# Fitting a nanobody to an Lrp/AsnC regulator

How do you grip a surface made of carboxylates and exposed backbone? Water already suits both, so a binder has to replace the hydrogen bonds it displaces. That was the problem posed by an acidic helix, a loop and a strand on our target, an Lrp/AsnC family transcriptional regulator from Alphaproteobacteria.

The target sequence: MIKGIIEGYSLRLTPSYSENQVQAHLLVTLGPKYTASVQSLLRRIPEVRTIYSVSGNFDMIVMVEACSIKRLDAVIDEVGALDGVERTLSSLFLSTRLNR

The starting nanobody: QVQLVESGGGLVQAGGSLRLSCAASGSISSVYMYGWYRQAPGKERELVAAIRAEDDSTYYADSVKGRFTISRDNAKNTVYLQMNSLKPEDTAVYYCAAKLDRSYGKYWGQGTQVTVSS

This is the structural model for those sequences.
């Protein structure tokens, strides 16, 4: 009997499946009082996976995943076109160097 | 610097059609995206449709999908919004905007009023 030491079960995706997705983060600056409206619109975009509210020079970090660079590019443009989005700065993820 | 001049707004009955035009001038060879936005009384301005200059790929808000079409005529440096099956809730000031850079803001036109009567 295994008691207290079973960590549970998790699905581990193969490296090739995970590497078929392209990922980026977008640093987003919003116009005054646009936070709620932009967040609502972002939630409707399937490739938007995570939204962080942040402090400093940007208002949000938006994490996106897409099936291709072409699709990722279109998503970035869609976000930038939303009313209330004043600035975006995107970075494509290349590889994970450390994961604790 | 980009100048945008909208035209084609007016009064139309529900179910009718209008075509808005946005004439672009100035440093337009570097424009990467054009968009149509609208602001109804007492509401926030919203993106209606956008078109990417490089490949003419388009985006539409759900509320207008299937009824509105954005297009460009590069020879005339003009962006169009064909609005069909108009509804009273489409009543708004419509603005054309242009982005020269993916990262930074938009140049705006003056707006044109569209009024849809029931």

All structures and binding outcomes here were predicted by computation, and none came from an assay. Numbering runs sequentially along each chain, without an antibody scheme.

At the start, the binder's CDR1 and CDR2 faced the helix, its framework met the target's Ala81 and Asp83, and CDR3 reached both helix and strand. Each candidate was made by editing the best nanobody so far, which I'll call the parent sequence.

## CDR3 along the strand

Let's begin with Y104Q, at a binder tyrosine that only grazed the target's Glu86 and Arg87. Our model suggested that the edit enhanced recognition, and it entered the parent sequence. Glutamine made no more contact than tyrosine had, but other residues shifted. The binder's Lys99 and Arg102 gained hydrogen bonds to the target backbone at Glu86 and Asp73, respectively, and its Met33 settled against the target's Ala81, while its Ser103 and Gly105 lost bonds to the strand. Perhaps the loop as a whole sat better.

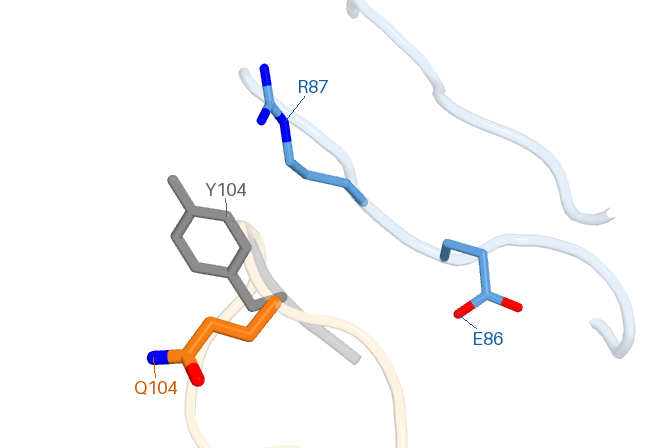
Y104Q beside the target's Glu86 and Arg87, with the old side chain gray, the new one orange and target residues blue. In every panel, a dashed line is a polar contact in that particular model; a bond that most other predictions lack is treated as absent in the text.

S103T altered a serine in light contact with the target's Arg87 and Thr88. According to the prediction, this candidate bound about as well as the parent sequence, which stayed in place. Threonine skimmed the strand from Glu86 to Leu89, apparently adding little, and the binder's Glu54 came near the target's similarly charged Asp73.

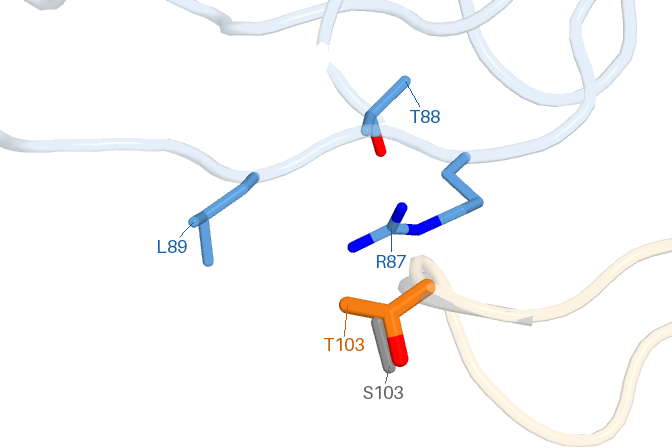
S103T with the target's Arg87, Thr88 and Leu89.

R102H replaced an arginine that formed salt bridges with the target's Asp73 and Asp77, lay against Ile76, and hydrogen-bonded to the backbone of Asp73 and Thr88. The edit severely compromised predicted affinity and was dropped. No reliable pose emerged, but histidine, shorter and mostly neutral, probably could not sustain those salt bridges.

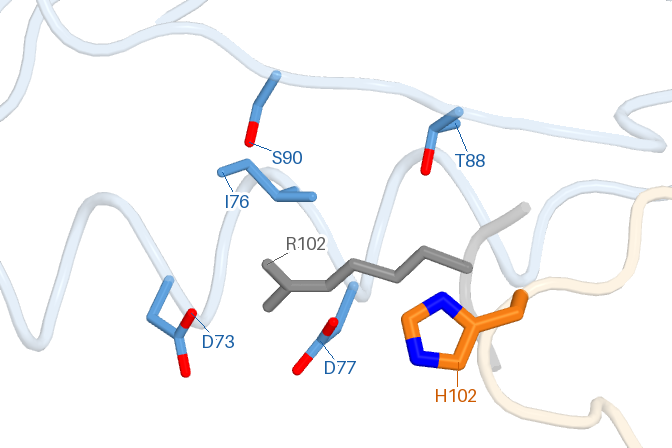
R102H laid onto the earlier pose, near the target's Asp73, Ile76, Asp77 and Thr88.

S103I returned to the serine beside the target's Arg87 and Thr88. Relative to the parent sequence, it made a roughly equivalent binder in the model, so serine stayed. Isoleucine did rest against the target's Arg87 and Leu89, so added contact need not bring a gain.

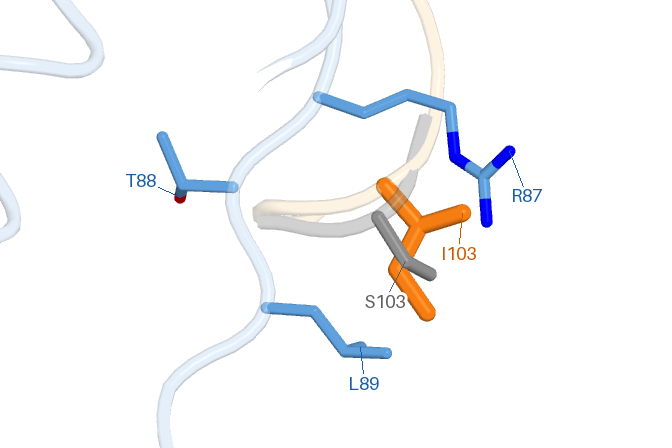
S103I with the target's Arg87, Thr88 and Leu89.

## Around the end of the helix

One candidate combined A50R, Y59R and K106P. The binder's Ala50 had brushed the target's Ala81, and its Tyr59 had leaned on Glu78. Its Lys106 had lain across the target's Ala81, hydrogen-bonding to the backbone of Gly80, Leu82 and Val85. Here the edits sharply lowered predicted binding and were discarded. The complex could not be modelled with confidence, and no single edit can take the blame.

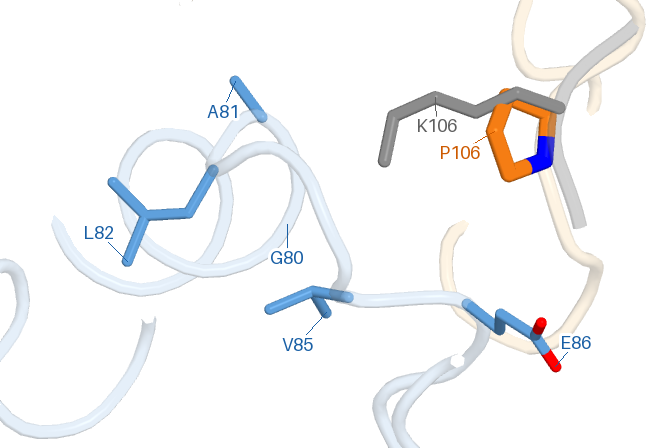
K106P with the target's Gly80, Ala81, Leu82 and Val85.

K106E changed only that lysine, with its hold on the target backbone. Binding was computed for this edit, which hurt badly and was rejected. There was no dependable pose, but consider the chemistry: carbonyl oxygens at the end of a helix welcome a positive hydrogen-bond donor, and would probably repel glutamate.

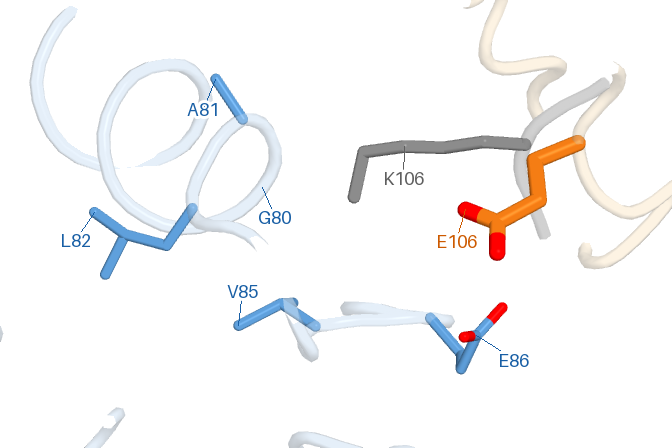
K106E laid onto the earlier pose, near the target's Gly80, Ala81, Leu82 and Val85.

## On either side of the binder's Arg102

D101S replaced an aspartate that had no lasting contact with the target. Our model suggested that it enhanced recognition, and it joined Y104Q in the parent sequence. Serine made no lasting contact either, so contacts don't explain the gain. Removing a negative charge near an acidic surface may have helped.

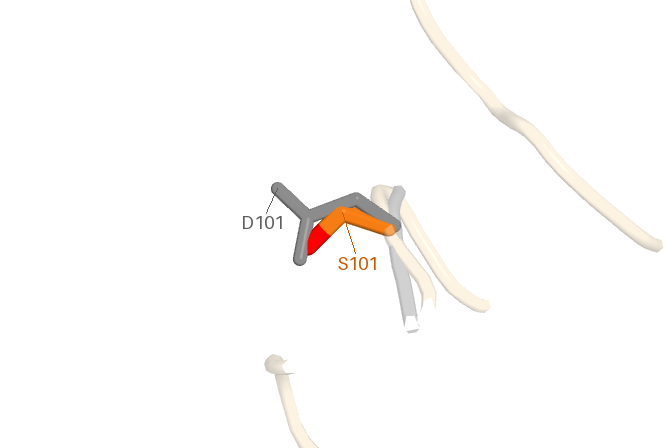
D101S, with no target residue close enough to be drawn.

S103N changed a serine that by now rested on the target's Leu89. According to the prediction, this candidate bound much like the parent sequence, and it was not kept. Asparagine only brushed the target's Arg87, Thr88 and Leu89, seemingly finding no firm partner for its amide.

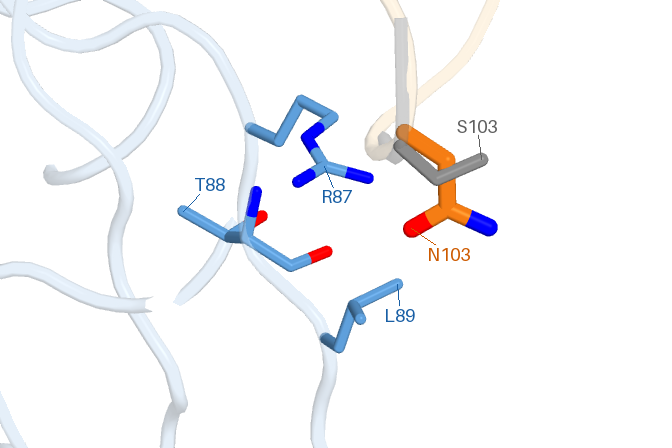
S103N with the target's Arg87, Thr88 and Leu89.

## CDR1 against the helix

Y32K replaced a tyrosine that lay against the target's Asp77 and hydrogen-bonded to it. The edit left predicted affinity about the same, and tyrosine stayed. Lysine found no steady partner, although the binder's Leu47 and Arg52 gained contact with the target's Leu82 and Ala74, respectively, which may have compensated.

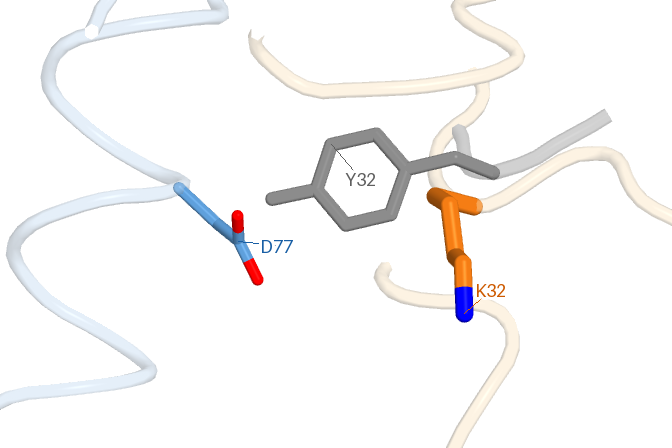
Y32K beside the target's Asp77.

Y32G removed that same side chain from the target's Asp77 altogether. Relative to the parent sequence, it made a far poorer predicted binder and was dropped. No trustworthy pose was found. Since lysine had given up the same contacts harmlessly, I suspect that glycine loosened CDR1 or left a gap.

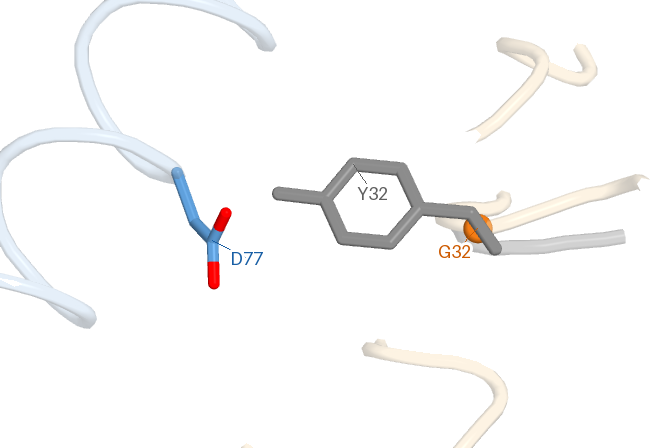
Y32G laid onto the earlier pose, beside the target's Asp77.

## CDR1 and the strand-facing stretch of CDR3

Y32F, Q104Y and G105S came together, changing the tyrosine bonded to the target's Asp77 and two residues that grazed its Glu86 and Arg87. Here the edits greatly lowered modelled binding, and none was kept. With no reliable pose, we can't separate the lost hydroxyl, the restored ring and the loss of glycine's flexibility.

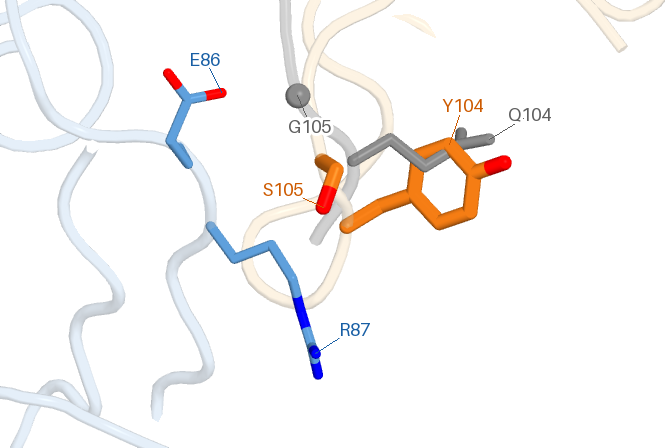
Q104Y and G105S with the target's Glu86 and Arg87.

Q104Y then came alone, at the glutamine lightly touching the target's Glu86 and Arg87. Binding was computed for this edit, which hurt, so glutamine stayed. Tyrosine only grazed Glu86. The binder's Ser103 regained hydrogen bonds to the target's Thr88, but its Lys99 and Arg102 lost theirs to the backbone of Glu86 and Asp73. Arg102 still bonded to Thr88, though no longer backbone to backbone. This largely reversed the first candidate's changes, suggesting that position 104 acted through its neighbors.

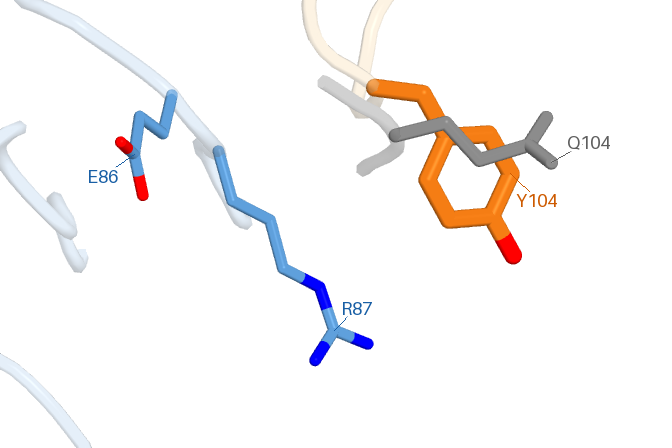
Q104Y with the target's Glu86 and Arg87.

S103E put an acid in place of the serine resting on the target's Leu89. Our model suggested that it enhanced recognition, and it was carried forward. Glutamate made only glancing contact with the target's Arg87, Thr88 and Leu89. Attraction to Arg87 might explain why it gained where threonine, isoleucine and asparagine had not, but no salt bridge appeared.

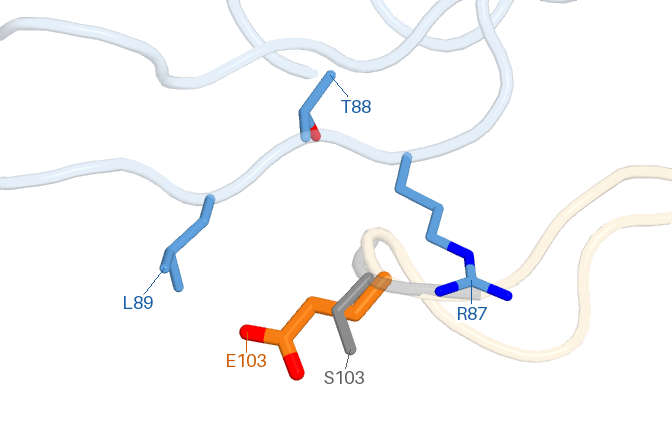
S103E with the target's Arg87, Thr88 and Leu89.

Q104Y was tried again with the binder's Glu103 next door, the glutamine still skimming the target's Glu86 and Arg87. According to the prediction, this candidate bound far worse than the parent sequence, and it was rejected. Tyrosine now pressed against Arg87, yet the binder's Lys99 and Arg102 again lost their bonds to the target backbone. Those bonds probably outweighed the new packing.

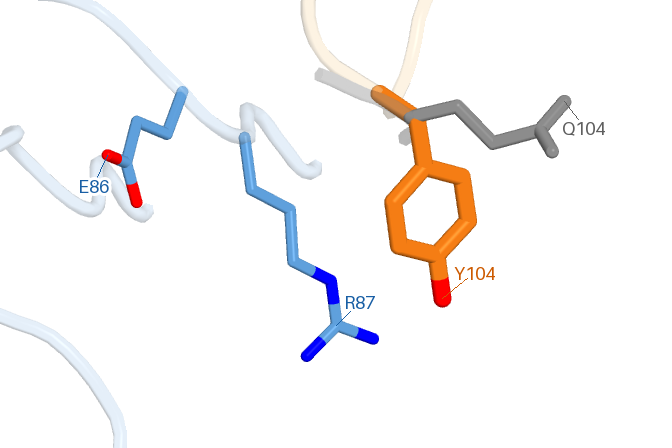
Q104Y beside the target's Glu86 and Arg87.

## Around the target's Asp73 and Asp77

M33L replaced a methionine lying against the target's Asp77 and Ala81. The edit spared predicted affinity without improving it, so methionine stayed. Leucine held only Ala81, while the binder's Arg52 closed in on Asp77, perhaps making up the difference.

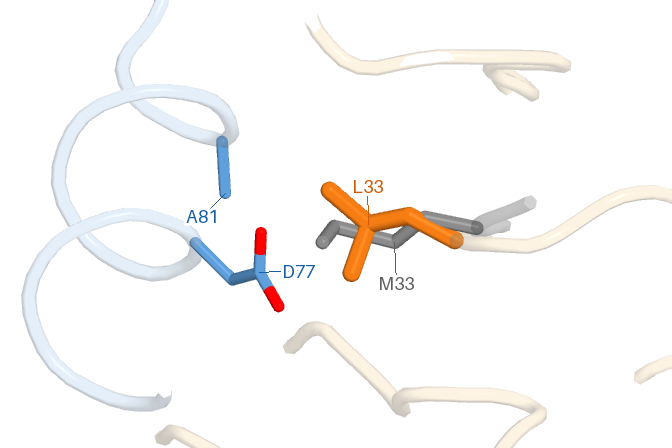
M33L with the target's Asp77 and Ala81.

Another candidate combined Y32H, R52K and E54D. The tyrosine had touched and hydrogen-bonded to the target's Asp77, the arginine had salt-bridged Asp73 and Asp77, and the glutamate had lacked a steady partner. Relative to the parent sequence, the edits made a better predicted binder, and all were kept. The binder's His32 preserved tyrosine's contacts, its Lys52 lay against Asp77 and bridged only that acid, and its Asp54 stayed free. The contacts don't readily explain the gain, and the credit belongs to the set.

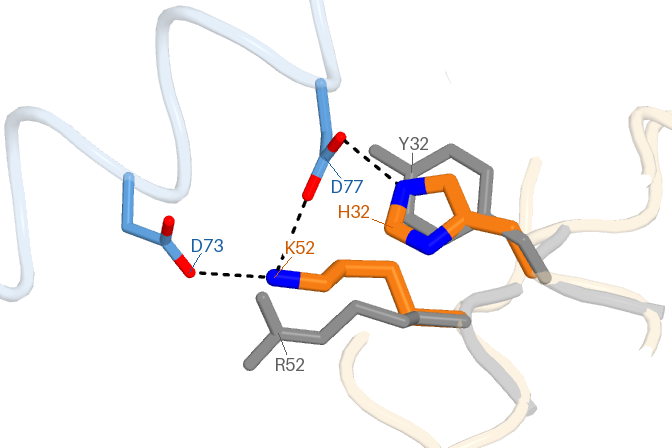
R52K and Y32H with the target's Asp73 and Asp77.

R102Y put an aromatic ring in place of the arginine contacting the target's Asp73, Ile76, Asp77 and Thr88. Here the edit steeply lowered predicted binding, and arginine stayed. The pose was too uncertain to read, but tyrosine, like histidine, presumably lacked the charge to pair with the aspartates.

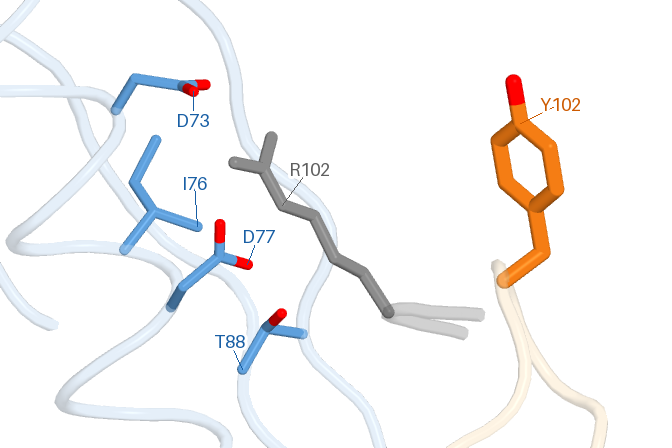
R102Y laid onto the earlier pose, near the target's Asp73, Ile76, Asp77 and Thr88.

## The whole interface

The best design carried Y32H, R52K, E54D, D101S, S103E and Y104Q. It was predicted to bind far better than the starting nanobody, through a confidently modelled interface.

Its sequence: QVQLVESGGGLVQAGGSLRLSCAASGSISSVHMYGWYRQAPGKERELVAAIKADDDSTYYADSVKGRFTISRDNAKNTVYLQMNSLKPEDTAVYYCAAKLSREQGKYWGQGTQVTVSS

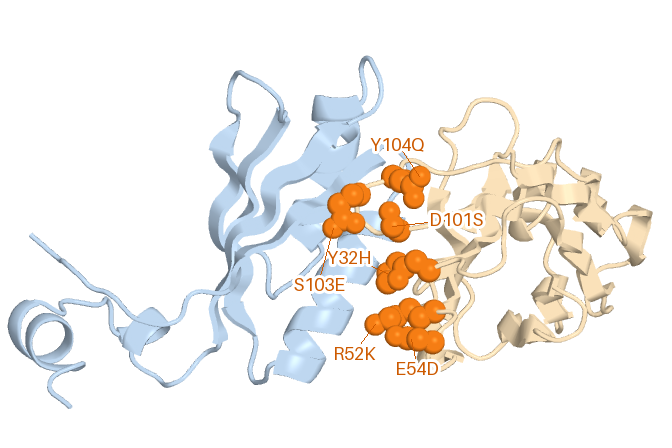
The final complex, with the target pale blue, the binder pale orange and side chains that differ from the start as orange spheres.

So what did this target want? The predictions favored long, positive side chains at particular binder positions: Arg102 between the target's Asp73 and Asp77, and Lys106 against the backbone at the helix's end. The binder's His32, Met33 and Lys52 also gathered around Asp77, and leucine was tolerated at 33. Its Tyr37, Arg45 and Leu47 covered the target's Ala81 and Asp83, and its Tyr59 met Glu78, though none of these was tested alone.

Within CDR3, the predictions preferred serine over aspartate at 101, and glutamine at 104, which accompanied Lys99's bond to the strand. An acid could suit even this acidic site: in the final design, the binder's Glu103 rested on the target's Leu89 and made a backbone hydrogen bond with Arg87. What the predictions told us to avoid was glycine at 32, tyrosine at 104, histidine or tyrosine at 102, and a reversed charge at 106.